# Mutating a minibinder against an Exiguobacterium monooxygenase

The target was the antibiotic biosynthesis monooxygenase from Exiguobacterium.

Target sequence: MFYGLWTKFTTQPGEGHRLVEVLLEAATSLQDVSDCEQYIVSTTEEADTVMVREIWTDQAAHAASLQLPATRQLIEQARPILLKVERLLEDQPHGGKGLA

Starting binder sequence: LDPQIRKIYRVAKRAMKDNGGEAEPDIQVITLGNNIRVLVPYMKNGKKLYAILYLRKEGDKHFVMEKLADLEQDEAEERFDDIFIAFLAGQ

Predicted structure:
């Protein structure tokens, strides 16, 4: 059973684009992590808001990813420009286009 | 500005005043449900220090459950980054 996550980031005013860059670098670092099925960075019409959709092979794989050096690096870059971080939803993807 | 951030800043100001300090406005906040962690820069006796507040939200009110105060910048940031990782893991 896949393990899915939806996370909402609210940045300091005018820092949304910078957070997108930081999160896309994190996504690039995951290209060789086969347990990560999806890591998608999105903006919305709400200013200074960035959403991340993640899908992992299981919850343990996601937990292990949090111990990677790239994750610490992401947090160090993101923390100074963040106001708020919210886990909106955890779900169980059953599959779909682009997901085996 | 997020109204919740304003409320949290008022709570942080009071907590730092009770600790003999004056909170600065550039706080950082992590929320997971009703569990809130706040990094608070503040001035105490002419020195810049940091605190980490552990808040719980009950309705529209925020309660200070725990406080780590009088931290130097590097230690406070390292501890707050560990809290950030724990929140990402759902803890």
């Amino acid at each position: 059973m896949f393990y899915g996550l939806w996370t909402k980031f609210t940045t300091q005013p005018g820092e949304g684009h910078r957070l997108v860059e930081v999160l896309l670098e994190a996504a690039t670092s995951l290209q060789d992590v086969s347990d990560c099925e999806q890591y998608i960075v999105s903006t919305t019409e709400e200013a200074d808001t960035v959403m991340v959709r993640e899908i992992w092979t299981d919850q343990a794989a996601h937990a292990a990813s949090l111990q990677l050096p790239a994750t610490r690096q992401l947090i160090e870059q993101a923390r100074p420009i963040l106001l708020k971080v919210e886990r909106l939803l955890e779900d169980q993807p059953h599959g779909g286009k682009g997901l085996a | 500005l997020d109204p919740q951030i304003r409320k949290i800043y008022r709570v942080a100001k009071r907590a730092m005043k009770d600790n003999g300090g004056e909170a600065e406005p550039d706080i950082q906040v992590i929320t997971l449900g009703n569990n809130i962690r706040v990094l608070v820069p503040y001035m105490k006796n002419g020195k810049k220090l940091y605190a980490i507040l552990y808040l719980r939200k009950e309705g529209d009110k925020h309660f200070v459950m725990e406080k780590l105060a009088d931290l130097e910048q590097d230690e406070a940031e390292e501890r707050f980054d560990d809290i950030f990782i724990a929140f990402l893991a759902g803890q």

All structures and changes in binding described here were predicted by computation rather than observed in experiments.

## 1. E77F and L88W

The double mutation E77F and L88W, in the binder's second helix, was predicted to improve binding. F77 gave up glutamate's salt bridge to target R79 but still lay against that arginine. W88 kept leucine's contact with target L66 and its backbone hydrogen bond to R87, while reaching target H62 and L74 and hydrogen bonding to E54. This mutant alone could not apportion the gain, and both mutations were carried forward.

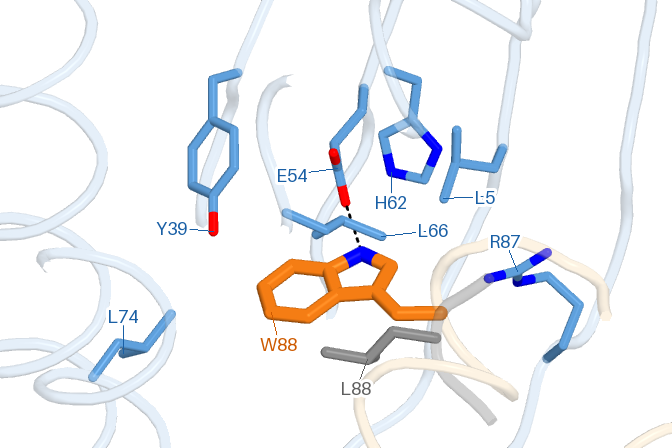
L88W, with the old side chain in gray, the new one in orange, and target residues including E54, H62, L66 and L74 in blue. Dashes in these pictures mark polar contacts in a single prediction; the description keeps to bonds found in a majority of the models.

## 2. W88L

Reversing one of those mutations, with W88L, gave a predicted loss. Leucine still touched target L66, but no longer reached H62 or L74, and the hydrogen bonds to target E54 and R87 disappeared. The larger indole ring, with its hydrogen bond donor, probably made better use of this site. W88 stayed.

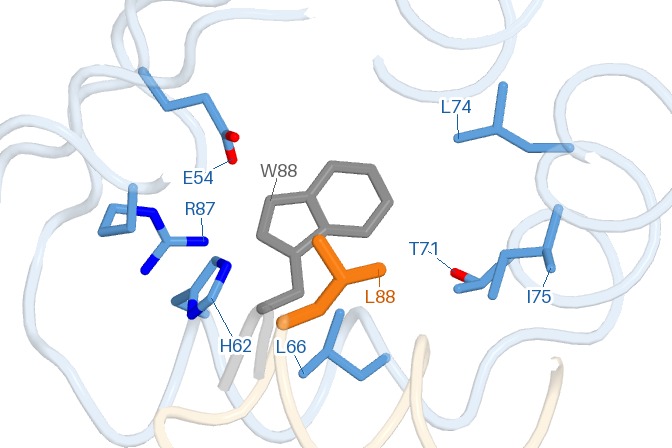
W88L among target E54, H62, L66, L74 and R87.

## 3. Q4D and I85E

Predicted binding was much weaker with Q4D and I85E. In the binder's first helix, Q4 had hydrogen bonded to target K84, which the shorter aspartate hardly reached. In the second helix, E85 still rested on target I75, but set a carboxylate against that nonpolar side chain. Either change could have been costly, and neither was kept.

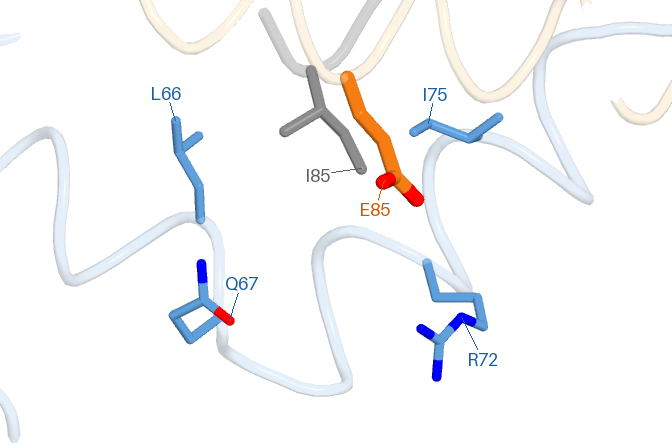
I85E near target L66, Q67, R72 and I75.

## 4. V29I

V29I, in the binder's first strand, left predicted binding essentially unchanged. Both residues lay against target K84 and formed backbone hydrogen bonds with target L83 and V85. Such strand pairing uses the main chain, so an extra side-chain carbon apparently had little to add. Valine was retained.

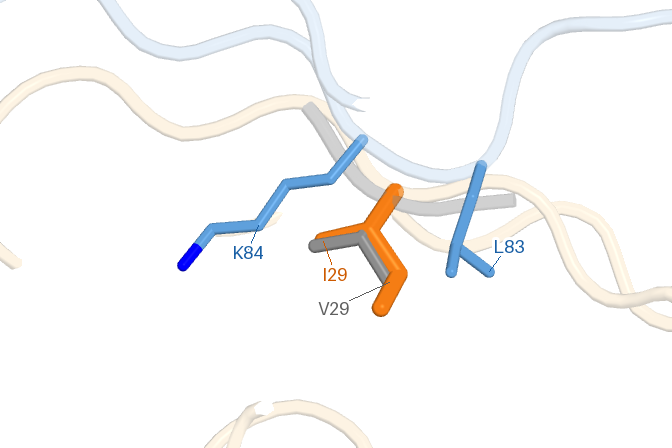
V29I beside target L83 and K84.

## 5. I30L

At the next position along the binder's strand, I30L produced a large predicted gain. Isoleucine had only grazed target V85, whereas leucine packed against it. Binder T31 also came into contact with target E86, and binder I85 with target R72. Leucine and isoleucine are isomers, so the benefit probably came from shape, with the branch farther from the backbone fitting this nonpolar spot better. The mutant became the best design so far.

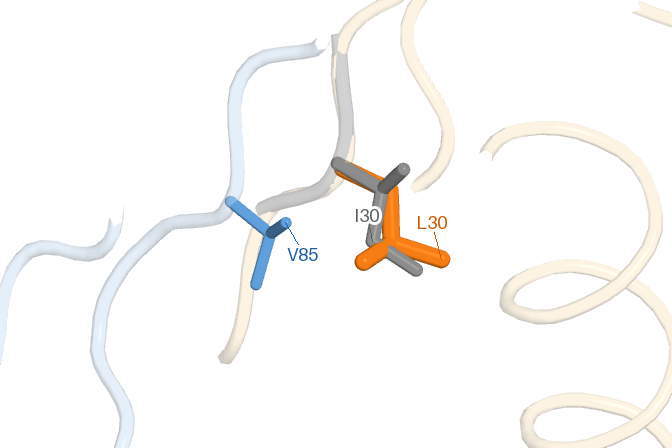
I30L with target V85.

## 6. F77W

F77W was computed to be strongly unfavorable. Tryptophan lay against target R79 as phenylalanine had. Elsewhere, binder Q28 gained contact with target L82, and binder T31 lost its packing against target E86. These small shifts did not explain so large a loss. F77 was kept.

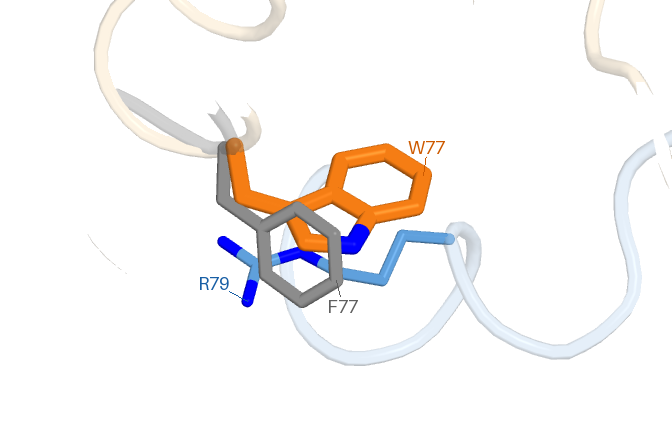
F77W beside target R79.

## 7. F84I

The F84I mutant was far inferior by the score. From the binder's second helix, F84 had spanned a hydrophobic patch formed by target I75, L82 and V85, of which isoleucine reached only I75. New contacts elsewhere, including binder D81 against target R79, did not compensate. The ring's reach from the target's helix to its strand appeared important, and phenylalanine remained.

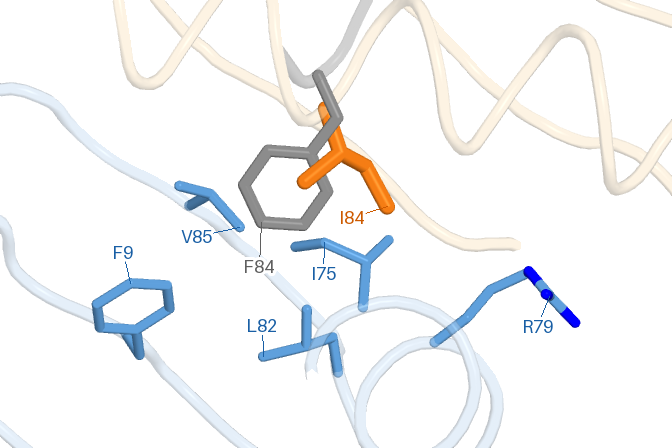
F84I among target F9, I75, R79, L82 and V85.

## 8. F77E

Restoring the starting glutamate with F77E was predicted to impair binding severely. E77 packed against target R79 and regained its salt bridge, so the contacts alone did not account for the result. An exposed salt bridge competes with water, and a phenyl ring against the arginine may have been worth more, although tryptophan had shown that not every ring would serve. F77 stayed.

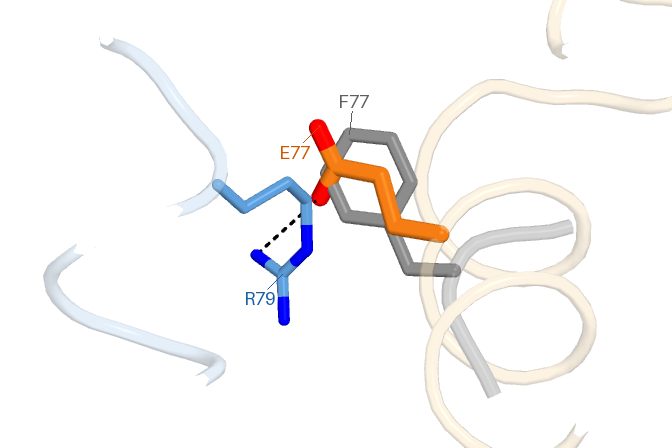
F77E next to target R79.

## 9. Q28V

Predicted binding was stronger with Q28V, in the binder's first strand. Glutamine's hydrogen bond to the backbone of target R79 was lost, and valine only brushed target R79, L82 and L83. However, binder L39 now met target R79, and binder F87 met target V85 and E86. The benefit may have been indirect, with a strand-favoring valine helping nearby side chains settle against the target. V28 was carried forward.

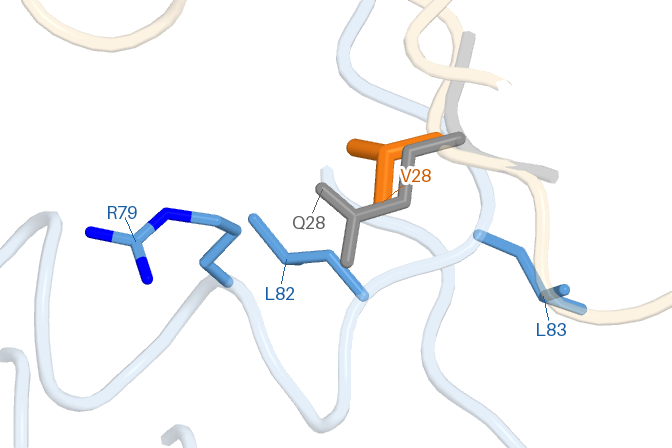
Q28V near target R79, L82 and L83.

## 10. D81E, D82M and F84L

Together, D81E, D82M and F84L caused a large predicted loss. Binder D81 and D82 had formed salt bridges with target R79 and R72, respectively. E81 switched to target R72, while M82 found no lasting partner. L84 kept target I75 but lost L82 and V85, as isoleucine had. That repeated pattern suggested a cost at binder position 84, but the altered charges could also have contributed. All three were discarded.

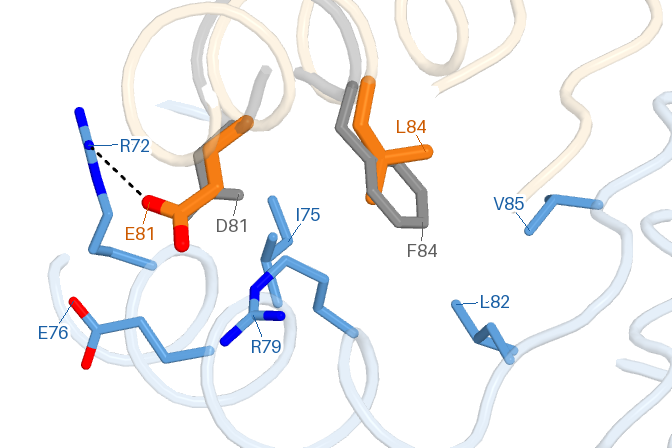
D81E and F84L with target R72, I75, E76, R79, L82 and V85.

## 11. F84W, F87Q and A89Q

The combination of F84W, F87Q and A89Q was computed to be highly unfavorable. W84 preserved phenylalanine's contacts, and Q89 gained packing against target L66. Q87, however, lost the ring's hold on target V85, E86 and R87, and binder W88 parted from target F9, E54 and L74. Removing one ring or crowding the site with a larger one could have been responsible. The best design so far was unchanged.

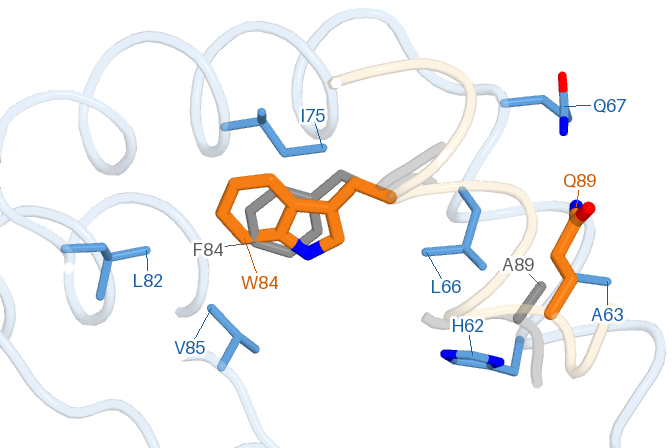
F84W and A89Q with target residues including H62, L66, I75, L82 and V85.

## 12. V29I

Tried again with binder V28 and L30 in place, V29I was about level by the score. Backbone pairing with target L83 and V85 persisted, as did packing against K84. The new neighbors evidently gave isoleucine no advantage, and valine stayed.

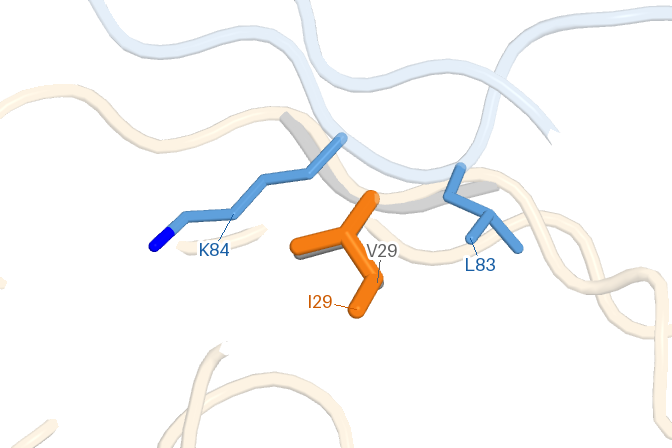
V29I alongside target L83 and K84.

## 13. V29S, T31V and W88L

The mutant carrying V29S, T31V and W88L was superior by the score. S29 stopped packing against target K84, while V31 began packing against target K84 and E86, and both kept their backbone hydrogen bonds. L88 gave up target F9, E54 and L74, and binder I5 gained target T10 and L83.

Because W88L alone had been unfavorable in an earlier design, the gain probably arose from one or both strand mutations. Replacing threonine's hydroxyl with a methyl group may have suited the aliphatic stems of the target's lysine and glutamate. All three mutations entered the best design so far.

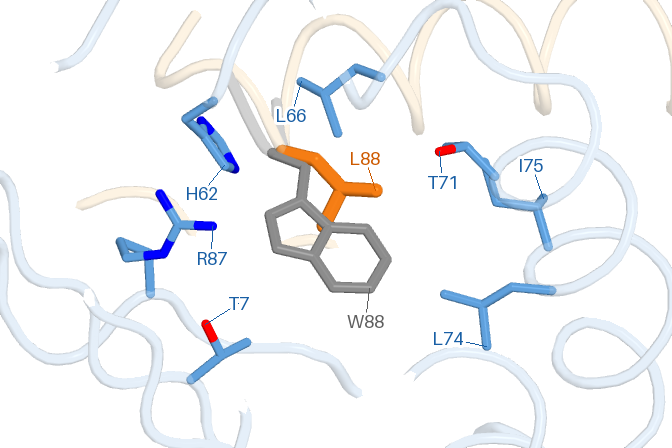
W88L with target residues including H62, L66, L74 and R87.

## 14. V31I, F84I and L88F

V31I, F84I and L88F were together predicted to impair binding. I31 made the same contacts as valine, and F88 added target I75, but I84 lost target L82. Binder I5, L39 and I85 also lost contact with target T10, R79 and R72, respectively. F84I was a plausible cause, given its earlier effect alone, and the mutant was set aside.

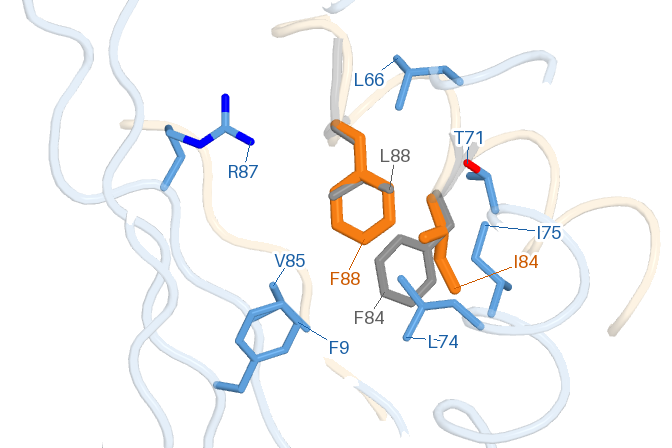
L88F and F84I with target residues including L66, I75, V85 and R87.

## 15. S29W, F77Q and D81F

A predicted loss followed from S29W, F77Q and D81F. W29 added packing against target L83 and K84, but Q77 scarcely reached target R79, and F81 exchanged the salt bridge to that arginine for contact with target R72. Binder F80 met target R79 instead, and binder E78 formed a salt bridge with target R72. Losing the established contacts around target R79 may have outweighed these additions. None of the mutations was kept.

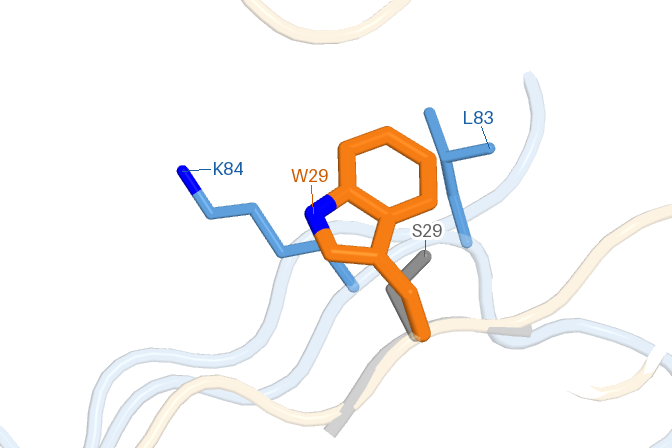
S29W beside target L83 and K84.

## 16. D2P, S29T and F80D

With D2P, S29T and F80D, predicted binding was far weaker. Proline removed the salt bridge from the binder's N-terminal loop to target K84, although T29 gained packing against that lysine. Binder F80 had made only marginal contact with target R79, so any cost of F80D may have come from disturbed packing within the binder. Binder I5 and L39 also lost target contacts. The mutant was dropped.

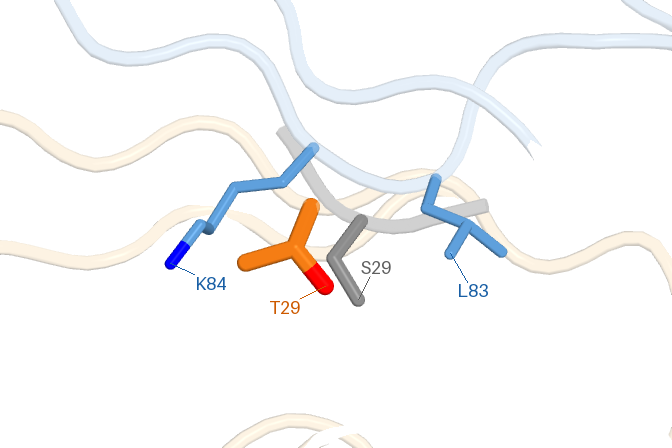
S29T next to target L83 and K84.

## 17. L30G and F77Y

Pairing L30G with F77Y gave a large predicted loss. Y77 still lay against target R79, but glycine removed the side chain that had packed against target V85. Binder F84 also lost target L82, and binder F87 lost target V85 and E86. A cavity and a more flexible strand were likely explanations, though an effect of the tyrosine hydroxyl could not be excluded. L30 and F77 remained.

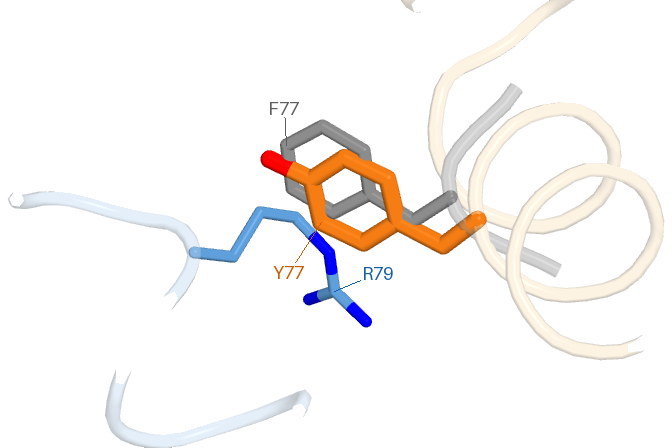
F77Y with target R79.

## 18. V28Q, F84V and I85F

The V28Q, F84V and I85F mutant was markedly inferior by the score. Q28 recovered its hydrogen bond to the backbone of target R79, and F85 extended to target L66. Yet neither Q28 nor V84 packed against target L82, and binder L88 lost its backbone hydrogen bond to target R87. Earlier single mutants cast suspicion on binder positions 28 and 84, leaving the effect of I85F unresolved. Nothing was carried forward.

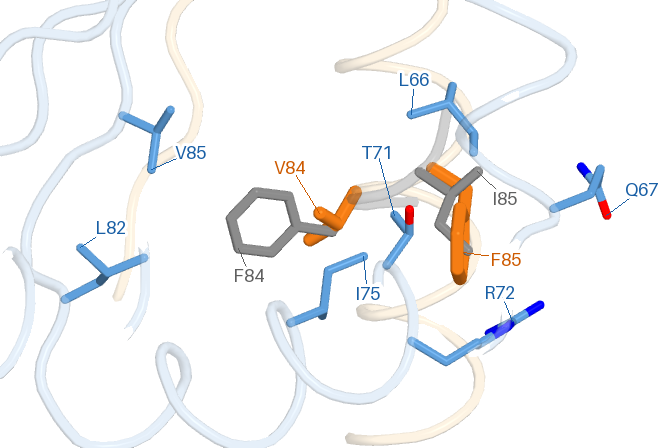
I85F and F84V with target residues including L66, R72, I75 and L82.

## 19. F84V and F87L

F84V with F87L was predicted to impair binding greatly. Binder F84 had covered target I75 and L82, and binder F87 had covered target V85, E86 and R87, but neither replacement held a stable contact. Binder L88 also let go of target L66 and R87, suggesting that the smaller side chains left this end of the helix poorly seated. Both rings were retained.

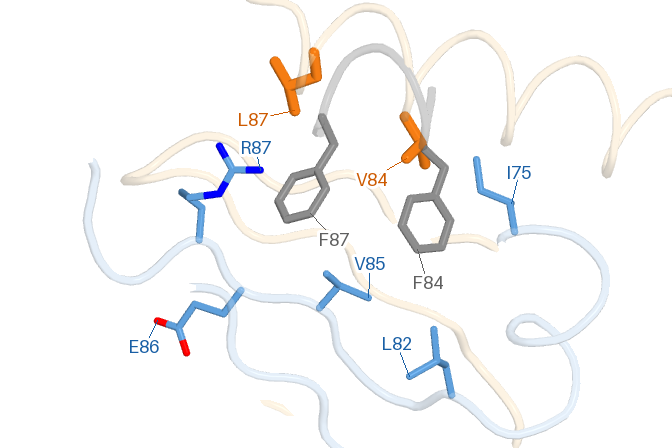
F87L and F84V with target I75, L82, V85, E86 and R87.

## What the predictions favor

The best design overall was mutant 13, whose predicted binding was far stronger than that of the starting binder. It carried Q28V, V29S, I30L, T31V and E77F, with position 88 back at leucine, and its interface was modelled with confidence.

Final binder sequence: LDPQIRKIYRVAKRAMKDNGGEAEPDIVSLVLGNNIRVLVPYMKNGKKLYAILYLRKEGDKHFVMEKLADLEQDEAFERFDDIFIAFLAGQ

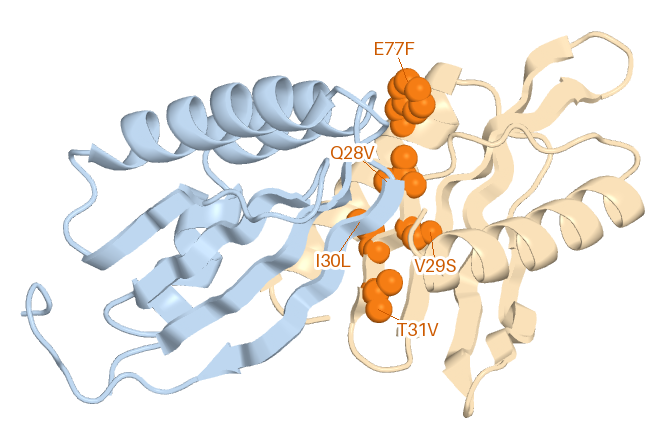
The final complex, with the target in pale blue, the binder in pale orange, and side chains that differ from the start as orange spheres.

The predictions favored a binder strand paired with the target's strand, with the backbone of binder positions 29 and 31 hydrogen bonding to target L83, V85 and R87. Leucine at binder position 30, against target V85, and valine at 28 were each supported by a single mutation. Position 29 accepted valine or isoleucine about equally, while serine there and valine at 31 were supported only in combination.

On the binder's second helix, the predictions favored phenylalanine at 77 against target R79 and at 84 over target I75 and L82. Phenylalanine at 87 probably helped too, though it was never changed alone. Position 88 supplied a hydrophobic side chain to target L66, and tryptophan outscored leucine in the only isolated comparison. Around this core, binder D2, D81 and D82 formed salt bridges with target K84, R79 and R72, respectively, although their individual worth was untested.

The clearest changes to avoid were glutamate or tryptophan at binder position 77 and isoleucine at 84. Combined mutants also argued, less directly, against other aliphatic residues at 84, glycine at 30, and acidic residues at 80 or 85. Overall, predicted binding was strongest when well-fitting nonpolar side chains flanked an intact strand pairing.